A phenylalanine on a surface loop, just ahead of a helix bearing proline, tyrosine and leucine, marked this site on the 16S rRNA (guanine(966)-N(2))-methyltransferase RsmD from Rhodospirillales. All structures and binding outcomes described here were computed, not measured.

Target sequence: MRIIGGVNKGQNIIAPVNSKIRPTSDRVRESIFNILDARLDFGFTGLTVLDLFSGSGAFAFEALSRGADKAISVDKDQSSIDLLRSNMAILNVDKFLTVLKCDALNLPKPPAELNQASIAFIDPPYHKFLVEPALYSLVLNQWLCEGALCVIEASIKDKIDWPANFCELDLKIYGKTKIYLLQFIG

Starting minibinder, 66 residues: QEERLREQLKKALKRAFERVIEASKDGDDEDDLEEFIEYMNENLDEEIRDWFNKYLEEYRKVQANQ

Predicted starting complex, target first:
Amino acid sequence: MRIIGGVNKGQNIIAPVNSKIRPTSDRVRESIFNILDARLDFGFTGLTVLDLFSGSGAFAFEALSRGADKAISVDKDQSSIDLLRSNMAILNVDKFLTVLKCDALNLPKPPAELNQASIAFIDPPYHKFLVEPALYSLVLNQWLCEGALCVIEASIKDKIDWPANFCELDLKIYGKTKIYLLQFIG
Amino acid sequence: QEERLREQLKKALKRAFERVIEASKDGDDEDDLEEFIEYMNENLDEEIRDWFNKYLEEYRKVQANQ
């Protein structure tokens, strides 16, 4: 895996080994960030991003490379937490990334020192049916600022229901993969 | 309004579980179902885990009768 744009462009990050979770391809990640760039008037500057099922941290690190002020990576697996910390050290971004070991489907309230997220990446392991409860968890626990953009990766065969707190802004199809862009509307 | 969102989250979790189990009937990938079951049992609070295990038990009874 490699960082595609920004100040860390071309740097490699450690991918999961023997993982049962398939990582997002570099091509799909590039497309996601192109979609986001088209909708961000000032790029990532000033933004806090949330990577809800973070794994290796590919989305969080890409956002930081492109100028996000802060990223929050959430994962429940200790192997993912160890991987996130290794990749933070490789990229020298320890000051900008908060790592939380917790269950995205049962989030705590955010710590008071963290800003609400302006962008969230939601790519649950195993099944995309977990997207809907993950979105409710974010709303219930107040992790999103109003107008926040949420990025969902799914198979073209997946049907995903959205909570009423979100509206769909965009859908792009890349072979057997769909990318949804949602907006949190309160 | 927090109480309403907690109920919506619980309902969404139940729908997700039902859909994963139903999808496993149509696939050849019984290992994905067992891994998903382990994931849910390790990572949820006790109330939701108890509900999930009861739902799974009922599902398996229905399958055994076919």

The binder's first helix lay along target F129, E132, P133, Y136 and L140, while its second reached K76, L105 and L130. Each mutant was made from, and compared with, the best design so far, called the reference.

The first mutant combined L13A, R15Q and E35A. Binder L13 had touched target P133, while R15 and E35 had formed salt bridges with target E132 and K20. It was a much poorer predicted binder, with no reliable placement on the target. Losing a hydrophobic contact and both charge pairs together may have been too costly.

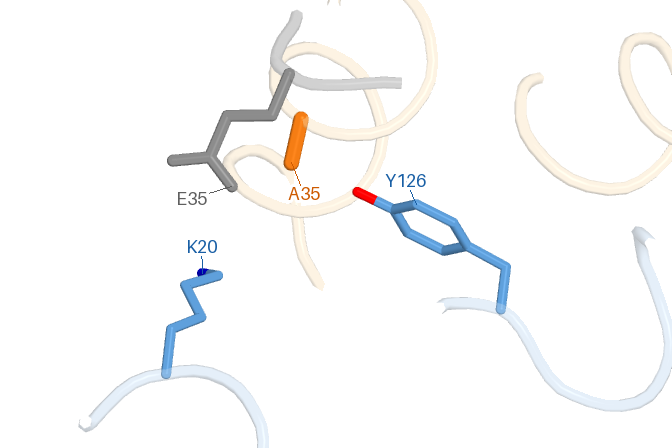
E35A is shown near target K20 and Y126, with the old side chain gray, the new one orange and target residues blue. Dashes in these pictures mark polar contacts in a single prediction; the text goes by what most predictions agree on, which may be fewer bonds.

Next came L5I, A12D and F36G, at positions that had rested against target V139 and L140, the E132/P133/Y136 patch, and L130, respectively. A far poorer predicted binder resulted, its position uncertain. Aspartate beside target E132 could be repelled, and glycine both removes a ring and tends to loosen a helix.

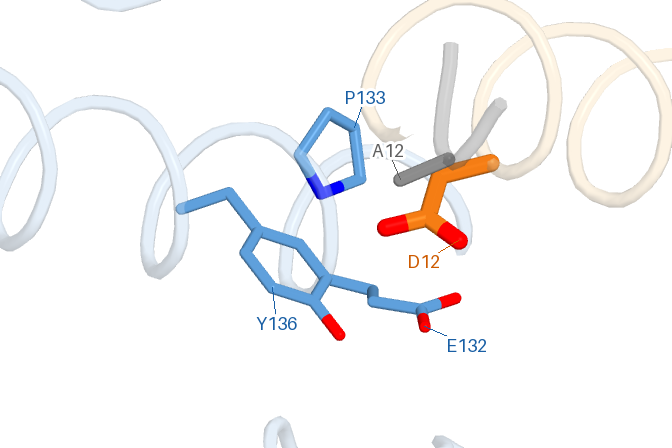
A12D is overlaid on the reference pose beside target E132, P133 and Y136.

L9M and V20L changed first-helix residues, the leucine lying against target P133, Y136 and S137 and the valine against F129. N43Q lengthened a loop residue that had grazed target K76 and D103. This mutant was a poorer predicted binder. M9 exchanged target P133 for L105, L20 kept F129, and Q43 met D103 and made a backbone hydrogen bond to N106. These contacts did not explain the decline.

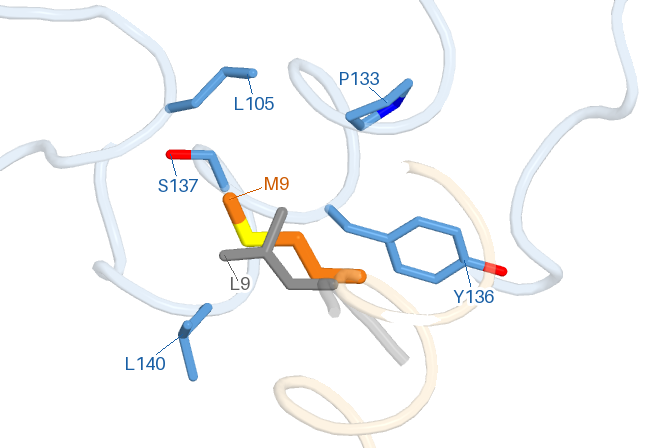
L9M is shown among target L105, P133, Y136, S137 and L140.

V20L, facing target F129, was then combined with E2N, where the glutamate had brushed target K109 and L140, and F36Y, facing target L130. The outcome was a much poorer predicted binder without a dependable pose. The larger side chains may have crowded the target loop.

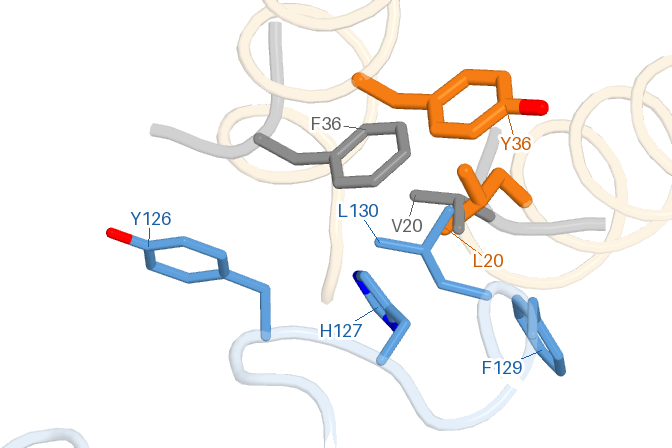
V20L and F36Y are shown near target Y126, H127, F129 and L130.

L9M, at the leucine against target P133, Y136 and S137, was paired with A16S, at a first-helix alanine touching target F129. The pair made a far better predicted binder and became the reference. M9 again reached target L105 in place of P133. S16 stayed against F129 and hydrogen-bonded to its backbone, while binder Y39 gained target K128. Loops often leave backbone groups free, and serine can reach one with little added bulk. That plausibly helped, although neither replacement was tested alone.

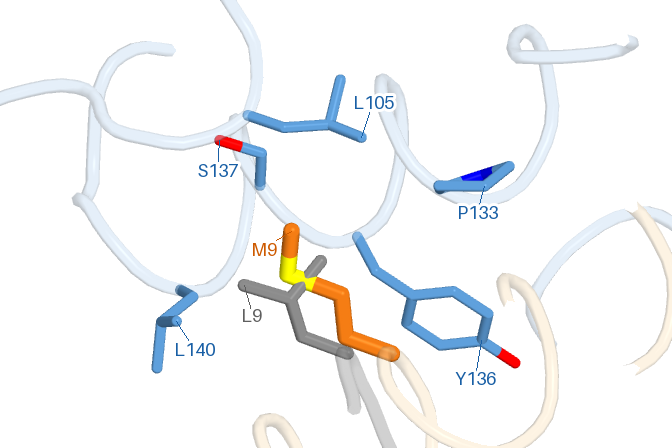
L9M is shown with target L105, P133, Y136, S137 and L140.

On this new reference, L5K, Q8T and F36Q altered contacts with target V139 and L140, with Y136, and with K128, respectively. The mutant was a much poorer predicted binder and could not be placed with confidence. Putting charged or polar groups where hydrophobic ones had packed was a likely cause.

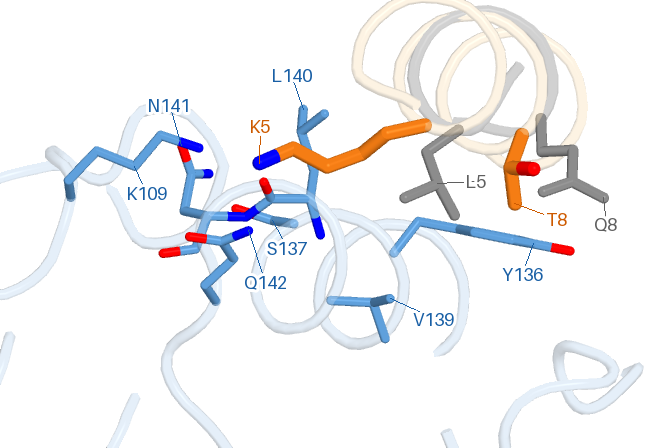
L5K and Q8T are overlaid on the reference pose near target Y136, V139 and L140.

Another mutant carried V20A, F36A and E57A. Binder V20 had touched target K128 and F129, F36 had touched K128, and third-helix E57 had no lasting partner. This gave a far poorer predicted binder with no trustworthy bound structure, perhaps because alanines covered too little of the K128 and F129 surface.

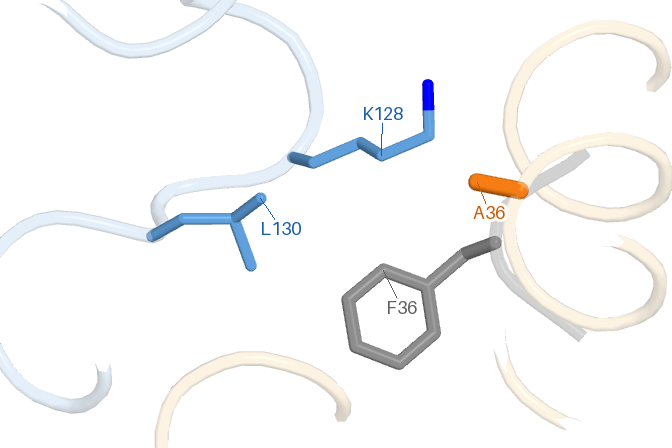
F36A is overlaid on the reference pose beside target K128 and L130.

A12V and L13F enlarged residues lying against target P133, while R19K replaced an arginine that lay on target F129 and hydrogen-bonded to the K159 backbone. Together they yielded a much poorer predicted binder, with its pose unresolved. The close approach to P133 may have left no room for extra bulk.

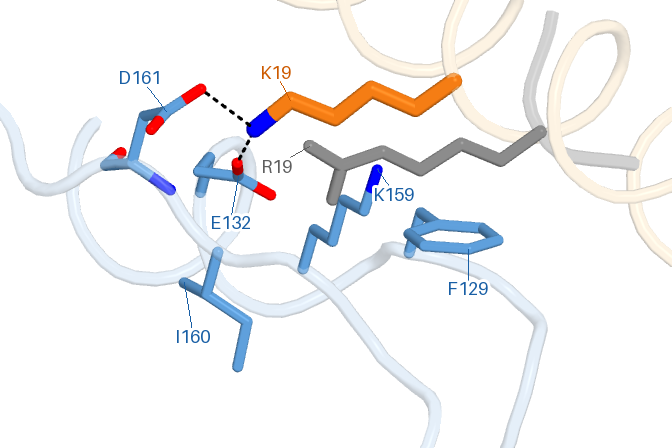
R19K is shown near target F129, E132, K159 and D161.

R19N shortened that same arginine, alongside E35A and D45L. Binder E35 had only skimmed target K20, H127 and K128, as loop residue D45 had N106. The mutant proved a far poorer predicted binder, and its contacts could not be assigned. Asparagine was possibly too short to span target F129 and K159.

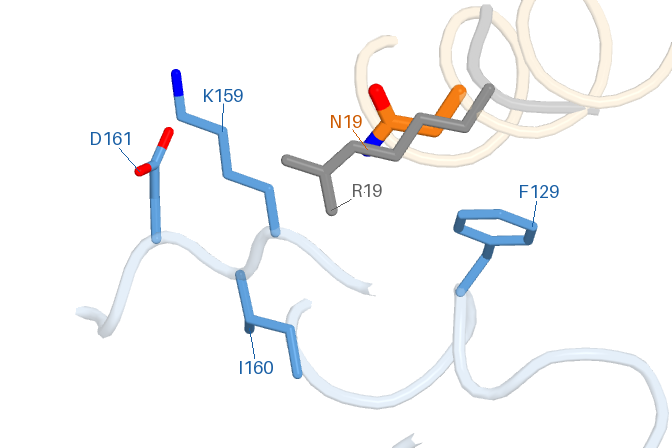
R19N is shown with target F129, K159, I160 and D161.

R6F, Q8K and R19E changed charges along the first helix, at residues touching target L140, Y136 and F129, respectively. A much poorer predicted binder emerged, with no settled position. Glutamate at position 19 would sit near the acidic target D161, so repulsion may have contributed.

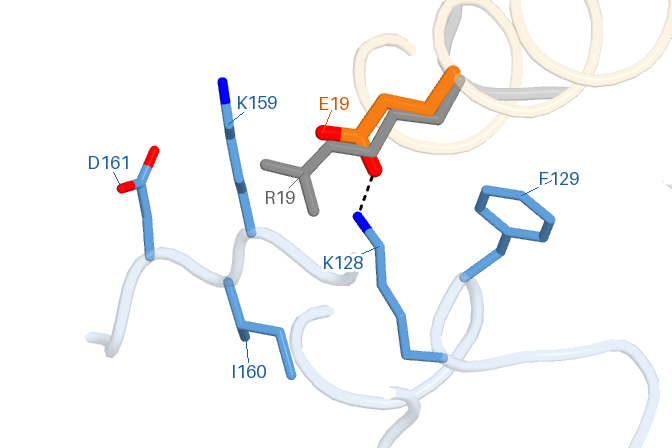
R19E is shown near target K128, F129, K159 and D161.

M9L restored leucine where methionine had met target L105, Y136 and S137. With it came A12R, facing target E132, P133 and Y136, and R19Y, facing F129 and K159. This was a far poorer predicted binder that lacked a credible pose. Arginine may not have fitted the alanine's space, though the other replacements could also have mattered.

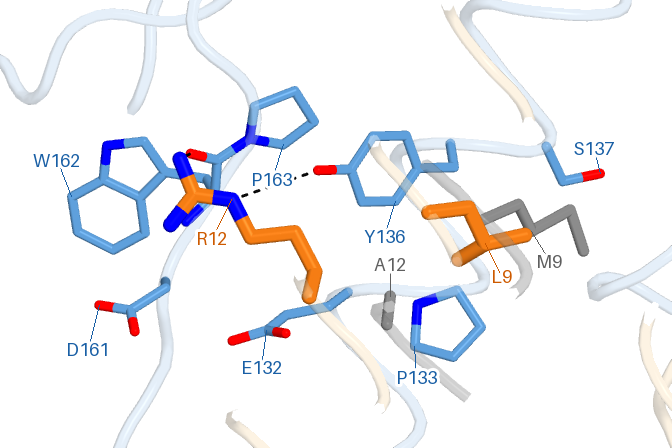
A12R and M9L are shown near target E132, P133, Y136 and S137.

V20A and A23E both changed residues resting on target F129, with the valine also touching K128. They produced a much poorer predicted binder whose placement was uncertain. Trimming one nonpolar neighbor and charging another probably suited the aromatic ring badly.

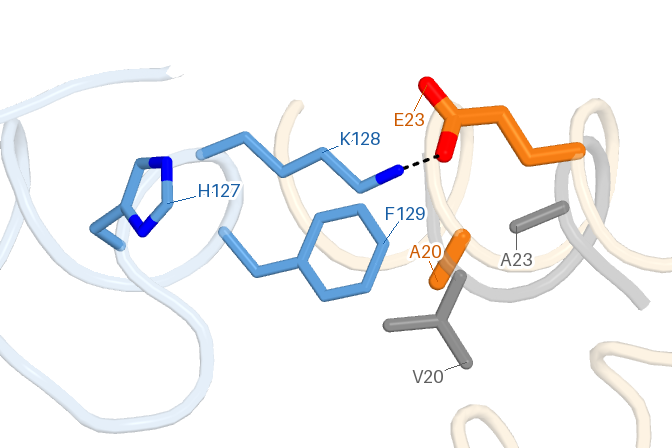
V20A and A23E are shown beside target H127, K128 and F129.

E2W, R15K and R19K followed. Binder E2 had touched target L140, R15 had paired with E132 and D161, and R19 had held F129 and K159. The mutant was neither a better nor a poorer predicted binder, so the reference stayed. Those contacts survived, K19 added salt bridges to target E132 and D158, and binder L5 gained Y136. Lysine apparently stood in for arginine as another long, positive side chain, but the extra contacts brought no clear benefit.

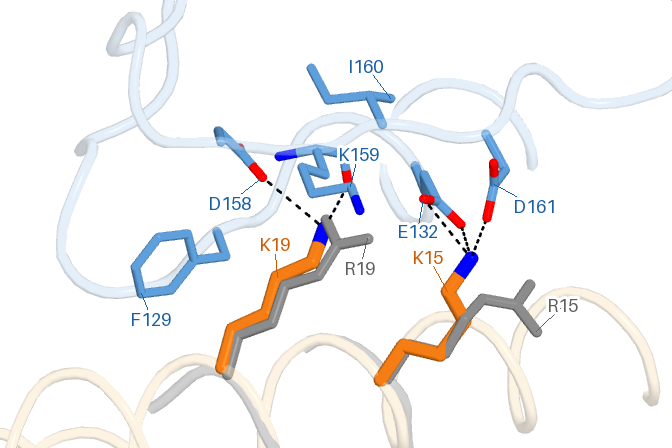
R19K and R15K are shown with target F129, E132, D158, K159 and D161.

V20A, against target K128 and F129, was next paired with N43S, against target K76 and D103. The result was a far poorer predicted binder. A20 kept only F129, S43 touched target D103 and L105, and binder Y39 lost D103. Binder R19, F36 and M40 gained target E132, L130 and L105, respectively, so the contacts gave no simple explanation, though reduced packing at position 20 may have counted.

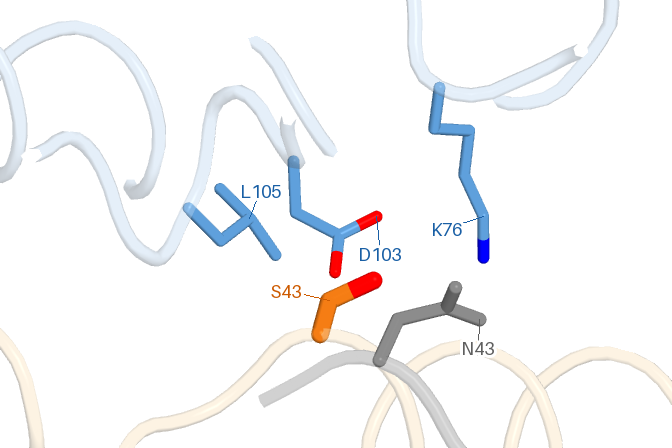
N43S is shown near target K76, D103 and L105.

L5F and R6Q replaced residues lying against target L140, and F36R replaced the ring against target K128. This too was a much poorer predicted binder, with no convincing bound arrangement. Arginine beside a lysine could be repelled, and phenylalanine may have been too large for position 5.

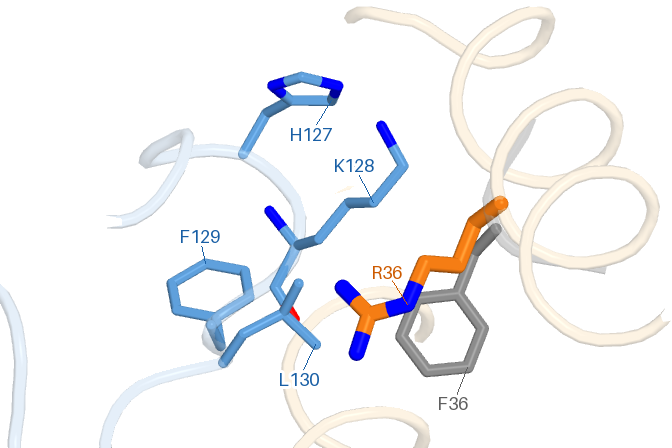
F36R is overlaid on the reference pose near target H127, K128, F129 and L130.

R15Y replaced the arginine paired with target E132 and D161, while D45E lengthened a residue at the edge of target N106. As a predicted binder the mutant was about equal to the reference, which was retained. Y15 lay against both acids and hydrogen-bonded to the target K159 backbone, and E45 remained marginal. Binder M9 lost target S137, while R19 gained salt bridges to E132 and D158, perhaps compensating for the charge removed.

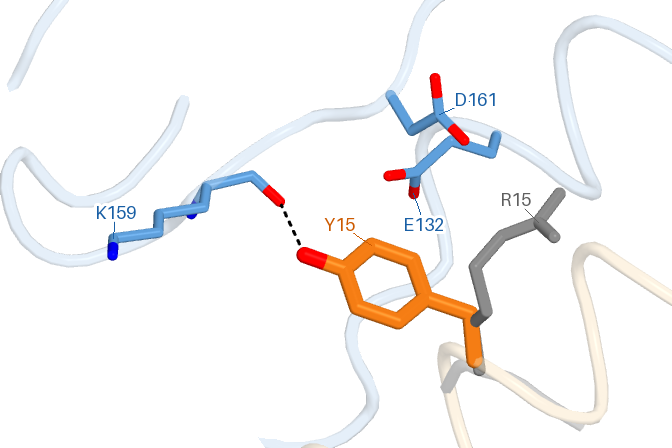
R15Y is shown beside target E132, K159 and D161.

D26E in the first helix was combined with D31E and D32L in the second. Of these, only D32 had a steady target contact, with H127. The mutant was a better predicted binder and became the reference. L32 still lay against H127, and neither glutamate found a lasting partner. Leucine may suit the histidine ring better, and both leucine and glutamate favor helices more than aspartate does, so the gain could have been shared.

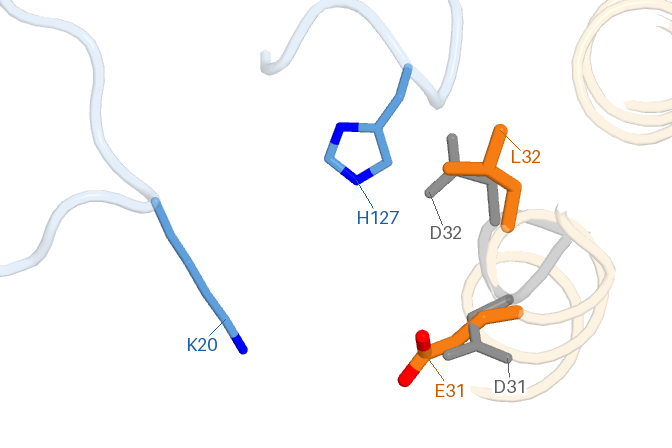
D32L and D31E are shown with target K20 and H127.

That design was the best overall, a far better predicted binder than the start, carrying L9M, A16S, D26E, D31E and D32L.

Final sequence: QEERLREQMKKALKRSFERVIEASKEGDDEELLEEFIEYMNENLDEEIRDWFNKYLEEYRKVQANQ

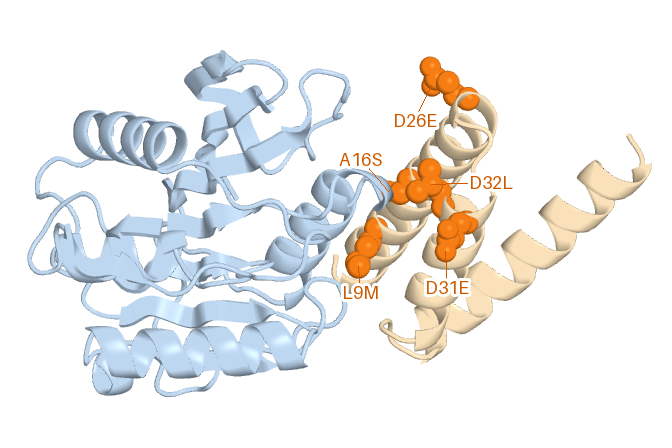
The final complex is shown with the target pale blue, the binder pale orange and side chains that differ from the start as orange spheres.

The predictions favored a binder that surrounded target F129 with S16, R19, V20 and A23: a small hydrogen-bonding residue at 16, a long positive one at 19, and compact nonpolar ones at 20 and 23. Along the target helix, they favored leucines at 5 and 13, alanine at 12 and, together with S16, methionine at 9. Position 15 accepted lysine or tyrosine in the combinations tried. On the second helix, hydrophobic L32 and F36 covered target H127 and K128, while Y39, never replaced, reached K76, D103, L105, K128 and L130.

The predictions disfavored mutants with bulk or charge at 12, no positive charge at 19, a smaller or larger residue at 20, or any tested substitute for L5 or F36. Because every mutant combined replacements, these preferences remained inferences about individual positions.